The target is a putative anti-sigma factor antagonist from unclassified bacteria.

Target sequence: MELMIERDGARVNIKPEEEIHFDNYKEVEAAIVKEIEAGATEVSLDLSNVTTLYSMTLGMFNKIAAAISEKGGRFVLTNINSDIRKVMKATRLDKIITVR

Starting minibinder sequence: MSEERFRRLAKEAKEILKERLKDNPEYQKEVEEVYEEFKGIDISEELKNAENNGLNDDKDVKKWIYLFLAGIGSRYKKEFSKALSKVVIELLEE

In silico complex, binder last:
Amino acid sequence: MELMIERDGARVNIKPEEEIHFDNYKEVEAAIVKEIEAGATEVSLDLSNVTTLYSMTLGMFNKIAAAISEKGGRFVLTNINSDIRKVMKATRLDKIITVR
Amino acid sequence: MSEERFRRLAKEAKEILKERLKDNPEYQKEVEEVYEEFKGIDISEELKNAENNGLNDDKDVKKWIYLFLAGIGSRYKKEFSKALSKVVIELLEE
């Protein structure tokens, strides 16, 4: 999958260019983990091309939130639609992941 | 969470989805197929995460199950996948 990555110091913005599905979510996870390991203190994931979240992406989000929090950083979601906002609230992931 | 409670909630979730899609008899078989596929998946880590996030009552566990079923359904035909996702989103608000 194609990812746009923009770095500004210790802040990294990652934007998937397509939907996140069963077949590609591991690539998104790996990209985020790589930035965390490289020292990013804020990783934002731009979901403007993503219409729905599924169980695999929620599991990924839990792992990423734990990993970056361990290093004192923050995982941020941007440009989420109303359906994604409902999912984040229903799963209480909005309490451990910043939504902008 | 016990396997017995989880299996009961999973069956309830499946039946709720079938009821919500009853006007689409062509999707009834697909919901059954998604459910059978779900039964073969180890979701113990995801349930542990849900418990850690405070999602412990039957209603909350079913919401997590709906999201898994929608995730499996995303590999099916676009029409079914969209219909299932829409119903799941509605159920999350209940």

Every structure and binding outcome here comes from prediction, and none from measurement.

Round 1. What does N52E do in the binder's third helix?

Result: Computed binding goes up sharply, and the variant becomes the parent sequence. Asn52 had no stable contact, and Glu52 only grazes target Asn62. Nearby, binder Glu46 gains a hydrogen bond to target Ser55 and binder Asn49 settles against target Gly59, while binder Phe68 leaves Ser55. The benefit may therefore be indirect, arising from how the helix sits.

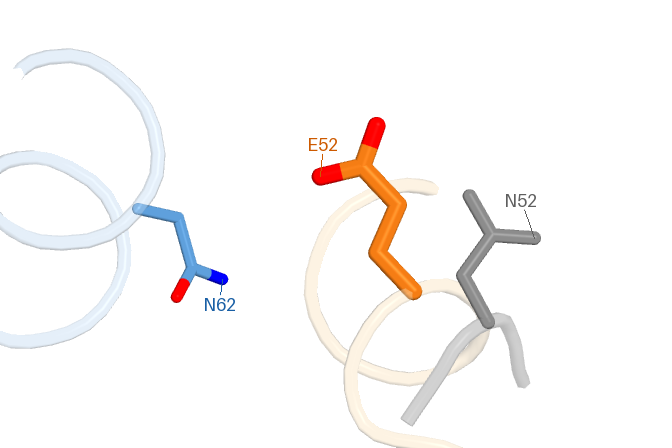
N52E beside target Asn62, with the old side chain gray, the new one orange and target residues blue. The close-ups each come from a single predicted structure, whose polar contacts are dashed; the description keeps to bonds found in a majority of the models.

Round 2. How does the parent sequence respond to E30L, I41M and S85P together?

Result: Computed binding goes up, and all three join the parent sequence. Met41, in a loop, reaches target Phe22, giving that aromatic ring a hydrophobic partner that Ile41 did not supply. Pro85, in helix 5, rests against target Thr52, which Ser85 only brushed. Position 30 has no stable contact either way. No single substitution can be given the credit.

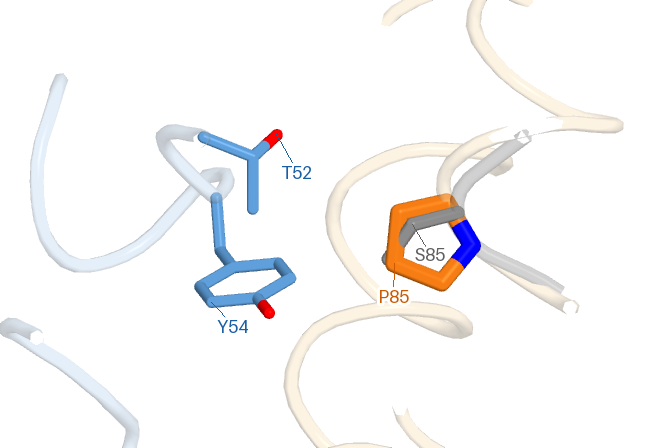
S85P with target Thr52 and Tyr54.

Round 3. What follows from G54Q, A70I and L92F?

Result: A steep fall in computed binding leaves the parent sequence unchanged. The larger side chains keep the old partners: Gln54 skims target Arg92, Ile70 meets target Tyr54, and Phe92 lies on target Val87 and Ala90. Binder Ile89 gains contacts, but binder Leu55 loses target Arg92. Replacing the flexible glycine next to Leu55 may disturb their loop.

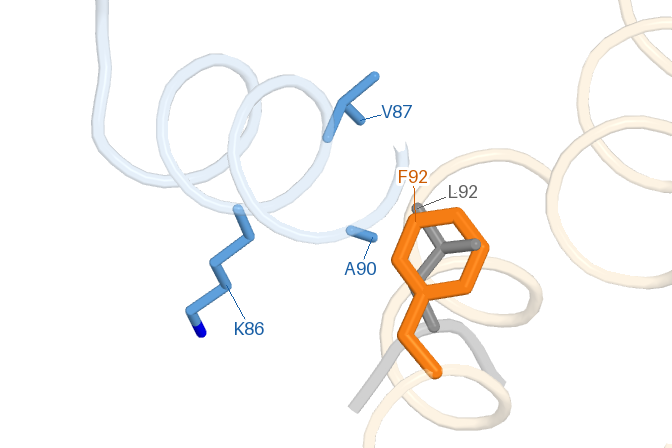
L92F with target Lys86, Val87 and Ala90.

Round 4. What happens with E52N, D60T and A70L?

Result: Computed binding goes down sharply, so these are dropped. Asp60 in helix 4 formed a salt bridge with target Arg92, which neutral Thr60 cannot do, and binder Leu55 loses that arginine too. Leu70 keeps alanine's contact with target Tyr54. The lost bridge is a plausible cause, but E52N also undoes the substitution from round 1.

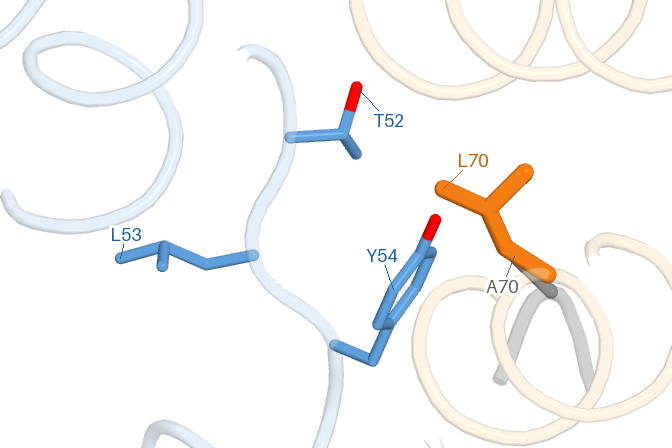
A70L with target Thr52, Leu53 and Tyr54.

Round 5. What is the effect of K63E, a charge reversal in binder helix 4?

Result: Down goes computed binding, by a wide margin, and the parent sequence keeps its lysine. Both side chains merely graze target Ala90, so the contacts do not explain the loss.

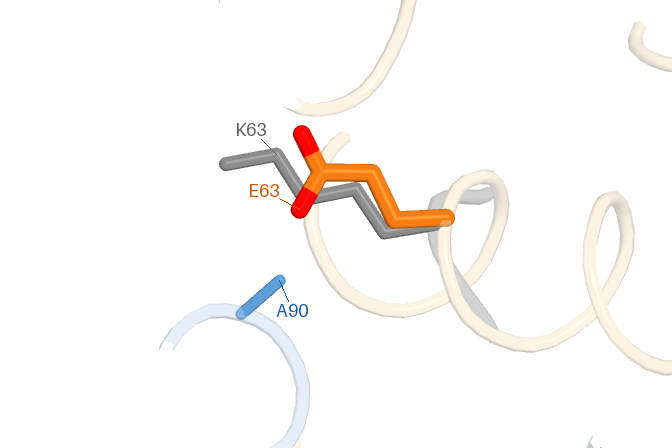
K63E near target Ala90.

Round 6. How does L67S fare, also in helix 4?

Result: Computed binding drops steeply, and Leu67 stays. The leucine nestles against target Tyr54, Ser55 and Val87. In the new pose, Ser67 instead touches target Leu58 and hydrogen-bonds to target Asn62. A small polar group apparently cannot replace leucine's fit in this largely hydrophobic patch.

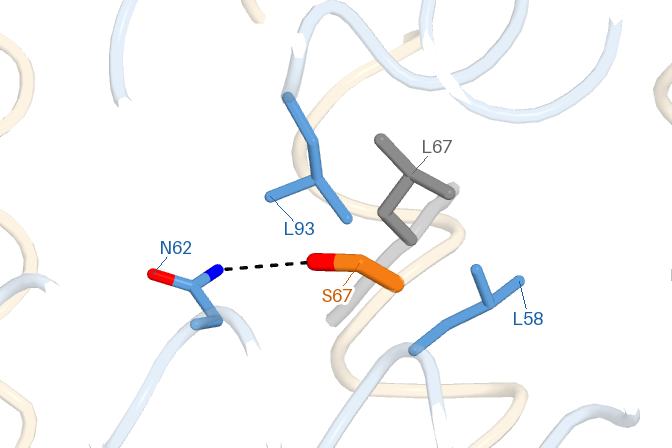
L67S with target Leu58, Asn62 and Leu93, the old binder overlaid on the new pose.

Round 7. What does N53K do in helix 3?

Result: Computed binding goes down, and Asn53 is retained. Its amide hydrogen-bonds to both target Asn62 and the backbone of target Thr91. Lysine keeps the backbone bond and reaches target Leu93, but gives up Asn62. Binder Leu55 also loses target Thr91 and Arg92. The short amide seems better suited to linking the two sites.

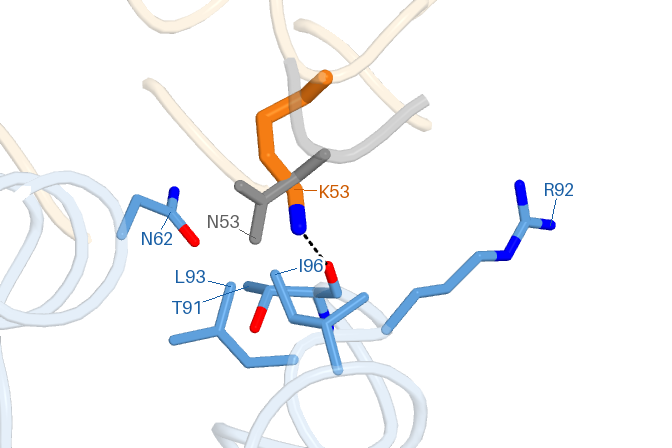
N53K with target Asn62, Thr91, Arg92 and Leu93.

Round 8. What comes of combining L55N, G71H and L92Y?

Result: Computed binding falls a long way, and none is kept. The complex cannot be placed with confidence, so the new contacts are unknown. In the parent sequence, Leu55 covers target Thr91 and Arg92, Leu92 covers target Val87 and Ala90, and Gly71 lies near target Phe22, Tyr54 and Met56. Added polarity, added bulk or both could be responsible.

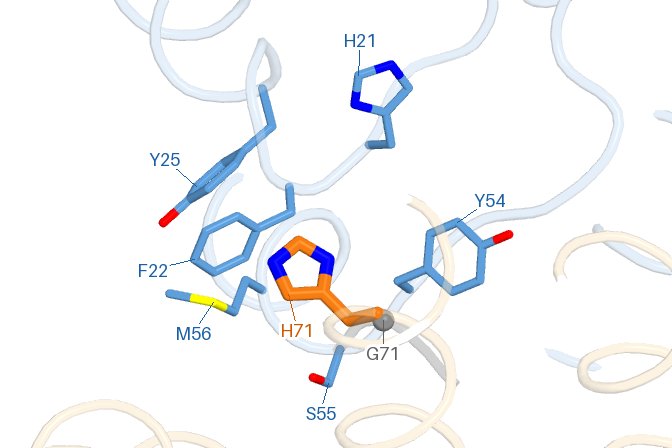
G71H with target Phe22, Tyr54 and Met56.

Round 9. How does E46K, a charge reversal in helix 3, turn out?

Result: There is a large drop in computed binding, so Glu46 stays. Its carboxylate can accept a hydrogen bond from target Ser55, whereas Lys46 finds no stable partner. Binder Asn49 also leaves target Gly59, and binder Asn53 loses its bond to target Thr91, suggesting that Glu46 helps position the helix.

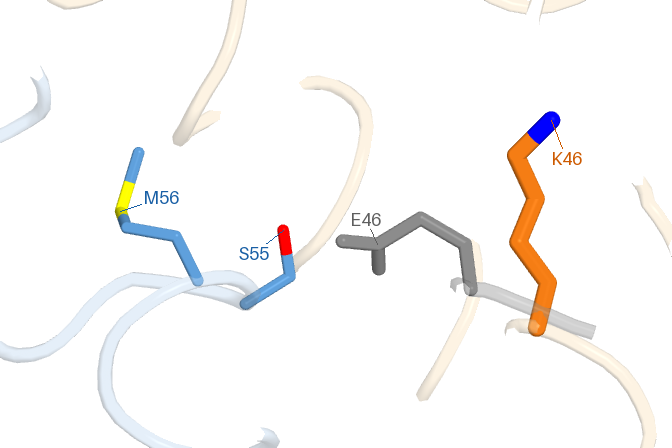
E46K with target Ser55 and Met56.

Round 10. What do N49Q, N53F and S74L do together?

Result: Computed binding goes far down, and the set is discarded. Gln49 still meets target Gly59, and Leu74 adds target His21 to serine's contact with target Tyr54. Phe53 spreads over target Leu58, Asn62, Thr91 and Leu93, but both of asparagine's hydrogen bonds vanish. Binder Glu46 and Leu55 also lose their partners. The extra hydrophobic contact apparently fails to compensate.

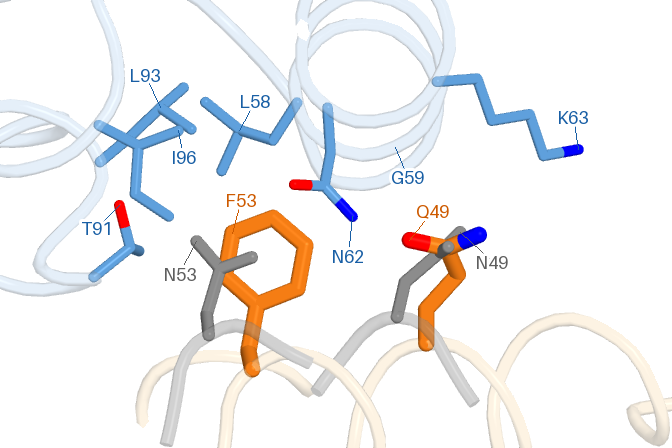
N53F and N49Q with target Leu58, Gly59, Asn62, Thr91 and Leu93.

Round 11. What about F68M, G71F and K86V?

Result: The parent sequence stands, as computed binding goes down heavily. Phe68 lay against target Met56, while Met68 only brushes target Ser55. Phe71 presses on target Phe22, Tyr54 and Met56, yet binder Met41, Glu46 and Asn49 lose their contacts, so the ring may displace its neighbors. Binder position 86 has no stable contact before or after.

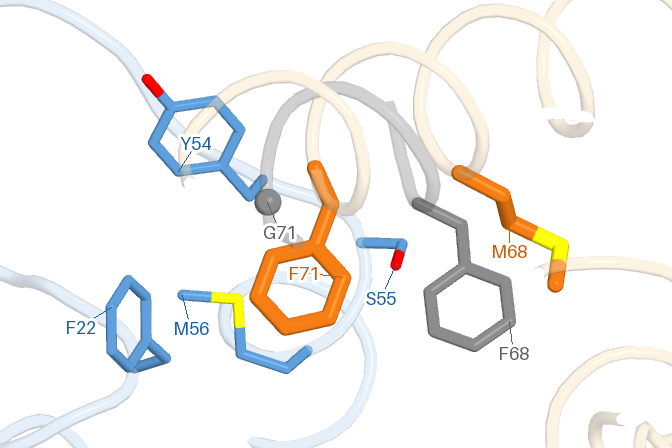
G71F and F68M with target Phe22, Tyr54, Ser55 and Met56.

Round 12. Where do E45D, L55P and L67I take the design?

Result: Computed binding ends up much lower, and all are rejected. Asp45 preserves glutamate's salt bridge to target Lys63. Pro55 keeps target Arg92 but loses Thr91, and Ile67 trades leucine's partners for target Leu58. Binder Glu46 also loses its hydrogen bond. Chemically modest changes seem to add up to a shifted interface.

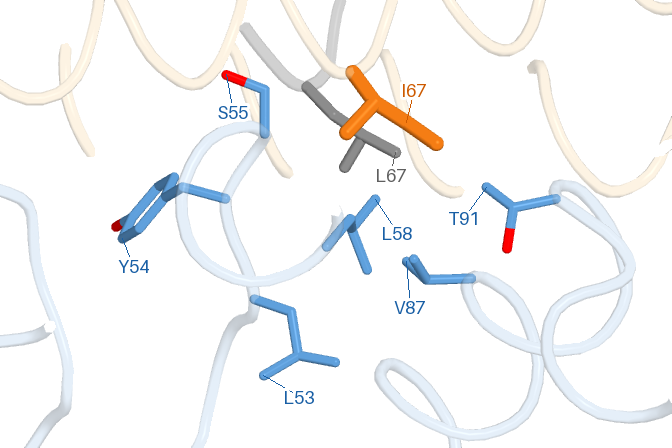
L67I, made alongside E45D and L55P, with target Tyr54, Ser55, Leu58 and Val87.

Round 13. What does L67I do by itself?

Result: Even alone, it sends computed binding sharply down and is not adopted. Isoleucine still meets target Tyr54 and Ser55 but misses Val87. It matches leucine in size but branches closer to the backbone, so shape probably matters here as well as hydrophobicity.

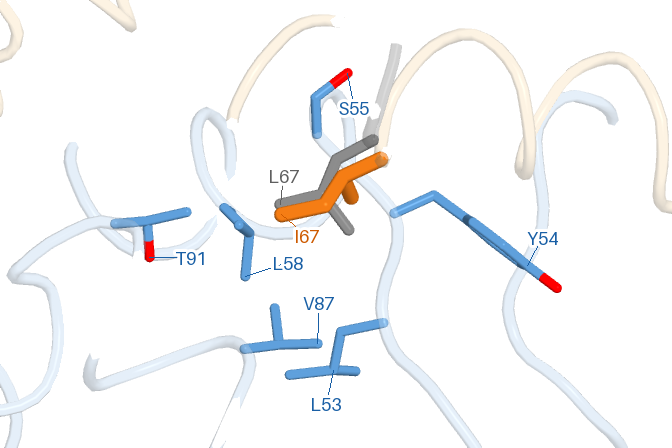
L67I alone with target Tyr54, Ser55, Leu58 and Val87.

Round 14. How do G71R, S74P and S81V play out?

Result: Computed binding declines steeply, and the parent sequence carries on. Arg71 leans on target Met56, Pro74 loses serine's contact with target Tyr54, and Val81 grazes that tyrosine just as Ser81 did. Binder Met41 and Glu46 lose their partners. Proline may distort helix 4, though its effect cannot be separated from the arginine's bulk.

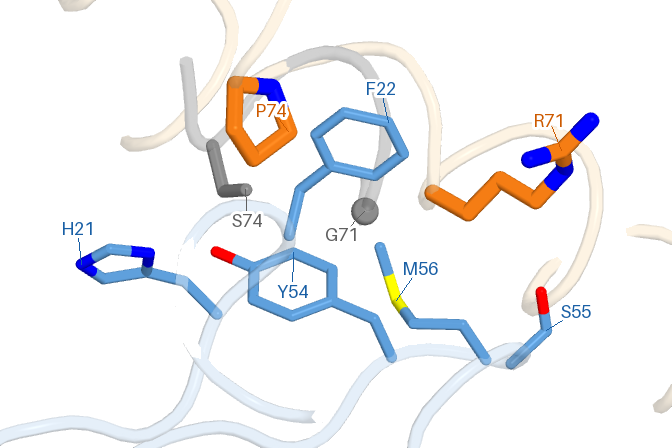
G71R and S74P with target Phe22, Tyr54 and Met56.

Round 15. What is the outcome of E45D, E52Q and F68Q?

Result: These lower computed binding greatly and are set aside. This time the shorter Asp45 makes no salt bridge with target Lys63. Gln52 has no stable contact, and polar Gln68 gives up phenylalanine's contact with target Met56. The binder's Glu46 and Asn49 contacts gained in round 1 disappear too, so several losses may contribute.

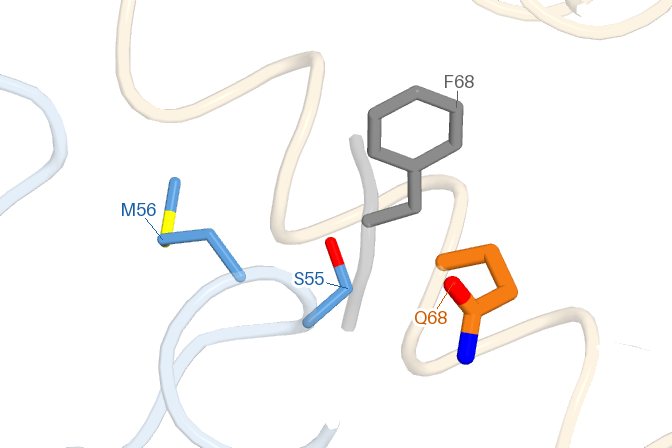
F68Q with target Ser55 and Met56.

Round 16. What happens when L67F, R75Y and L92V arrive together?

Result: Computed binding goes down substantially, so none carries forward. Phe67 adds target Leu58 and Thr91 to leucine's partners. Tyr75 keeps arginine's contacts with target Phe22 and Asp23, adding His21 and a hydrogen bond to Asp23. However, the smaller Val92 loses target Val87, and binder Asn53 and Leu55 both lose target Thr91. New contacts may come at the expense of more useful ones.

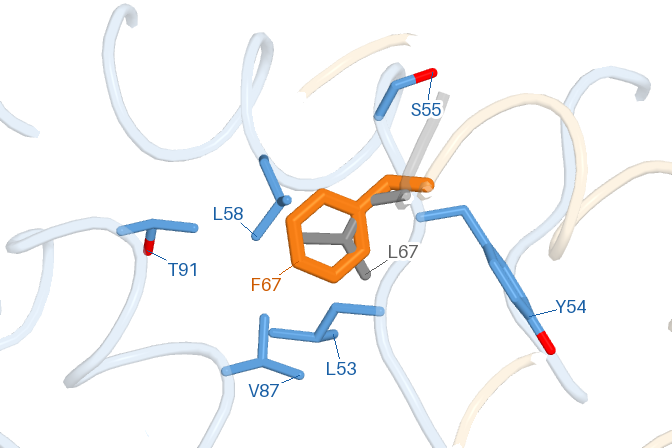
L67F with target Tyr54, Ser55, Leu58, Val87 and Thr91.

Round 17. How does the design fare with E46I, N53S and G71Q?

Result: A large fall in computed binding rules out this set. Gln71 fits against target Phe22, Tyr54 and Met56 and hydrogen-bonds to the backbone of target Ser55 and Met56. But Ile46 cannot make glutamate's bond to Ser55, and the short Ser53 makes neither of asparagine's bonds. Those losses may outweigh anything Gln71 offers.

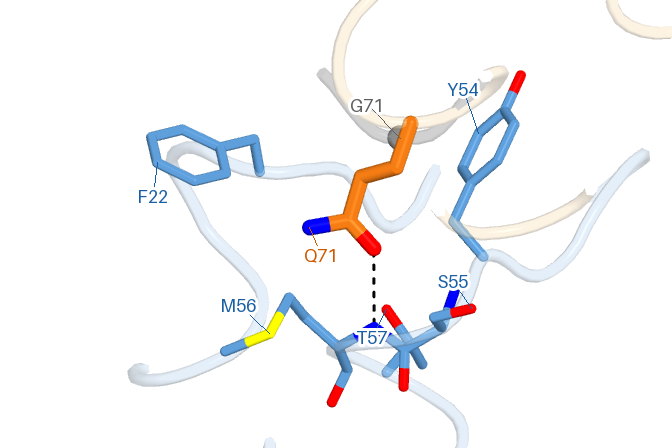
G71Q with target Phe22, Tyr54, Ser55 and Met56.

Round 18. What does N49D do in helix 3?

Result: Computed binding goes down, and Asn49 remains. Asparagine sits against target Gly59, which aspartate only skims. The two are similar in size, so the cost may lie in bringing a charge close to an uncharged surface.

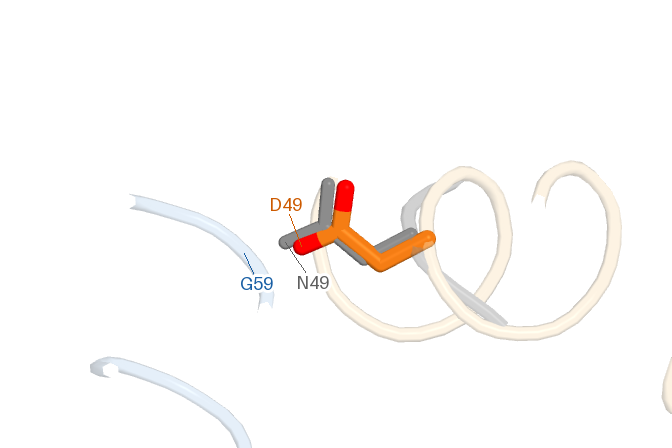
N49D near target Gly59.

The best design overall is the parent sequence from round 2, carrying E30L, I41M, N52E and S85P. Its computed binding is far above that of the start, and its interface is predicted with confidence.

Final sequence: MSEERFRRLAKEAKEILKERLKDNPEYQKLVEEVYEEFKGMDISEELKNAEENGLNDDKDVKKWIYLFLAGIGSRYKKEFSKALPKVVIELLEE

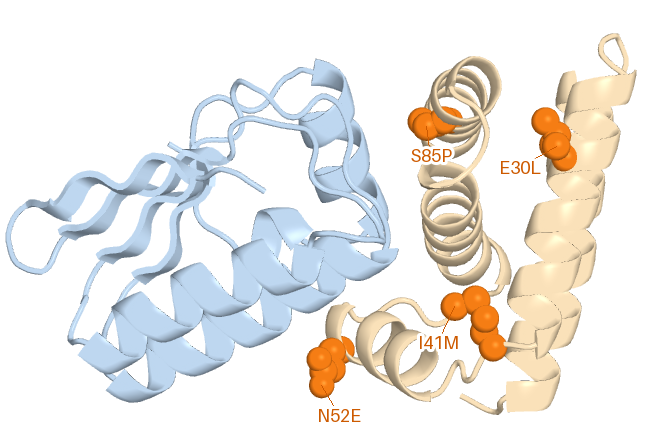
The final complex, with the target pale blue, the binder pale orange and side chains that differ from the start as orange spheres.

The predictions favor a closely fitted hydrophobic center on binder helix 4. Leu67 spans target Tyr54, Ser55 and Val87, with Trp64 against target Ser55, Leu58 and Thr91 and Phe68 against target Met56. Around it, binder Leu55 covers target Thr91 and Arg92, Leu92 covers target Val87 and Ala90, Met41 and Arg75 meet target Phe22, and Pro85 meets target Thr52.

On helix 3, they favor specific polar side chains: Glu46 for target Ser55, neutral Asn49 for target Gly59, Asn53 for target Asn62 and Thr91, and Glu52 despite its slight contact. Binder Glu45, Asp60 and Glu93 supply negative partners for target Lys63, Arg92 and Lys86, respectively.

The predictions argue against reversing the charge at binder positions 46 or 63, adding a charge at 49 or 53, and replacing Leu67, even with isoleucine. Larger residues at binder Ala70, Gly71 and Ser74 appear only in combinations with lower computed binding, which is weaker evidence for keeping them small. Overall, the predictions favor preserving these fitted contacts over adding bulk to reach new ones.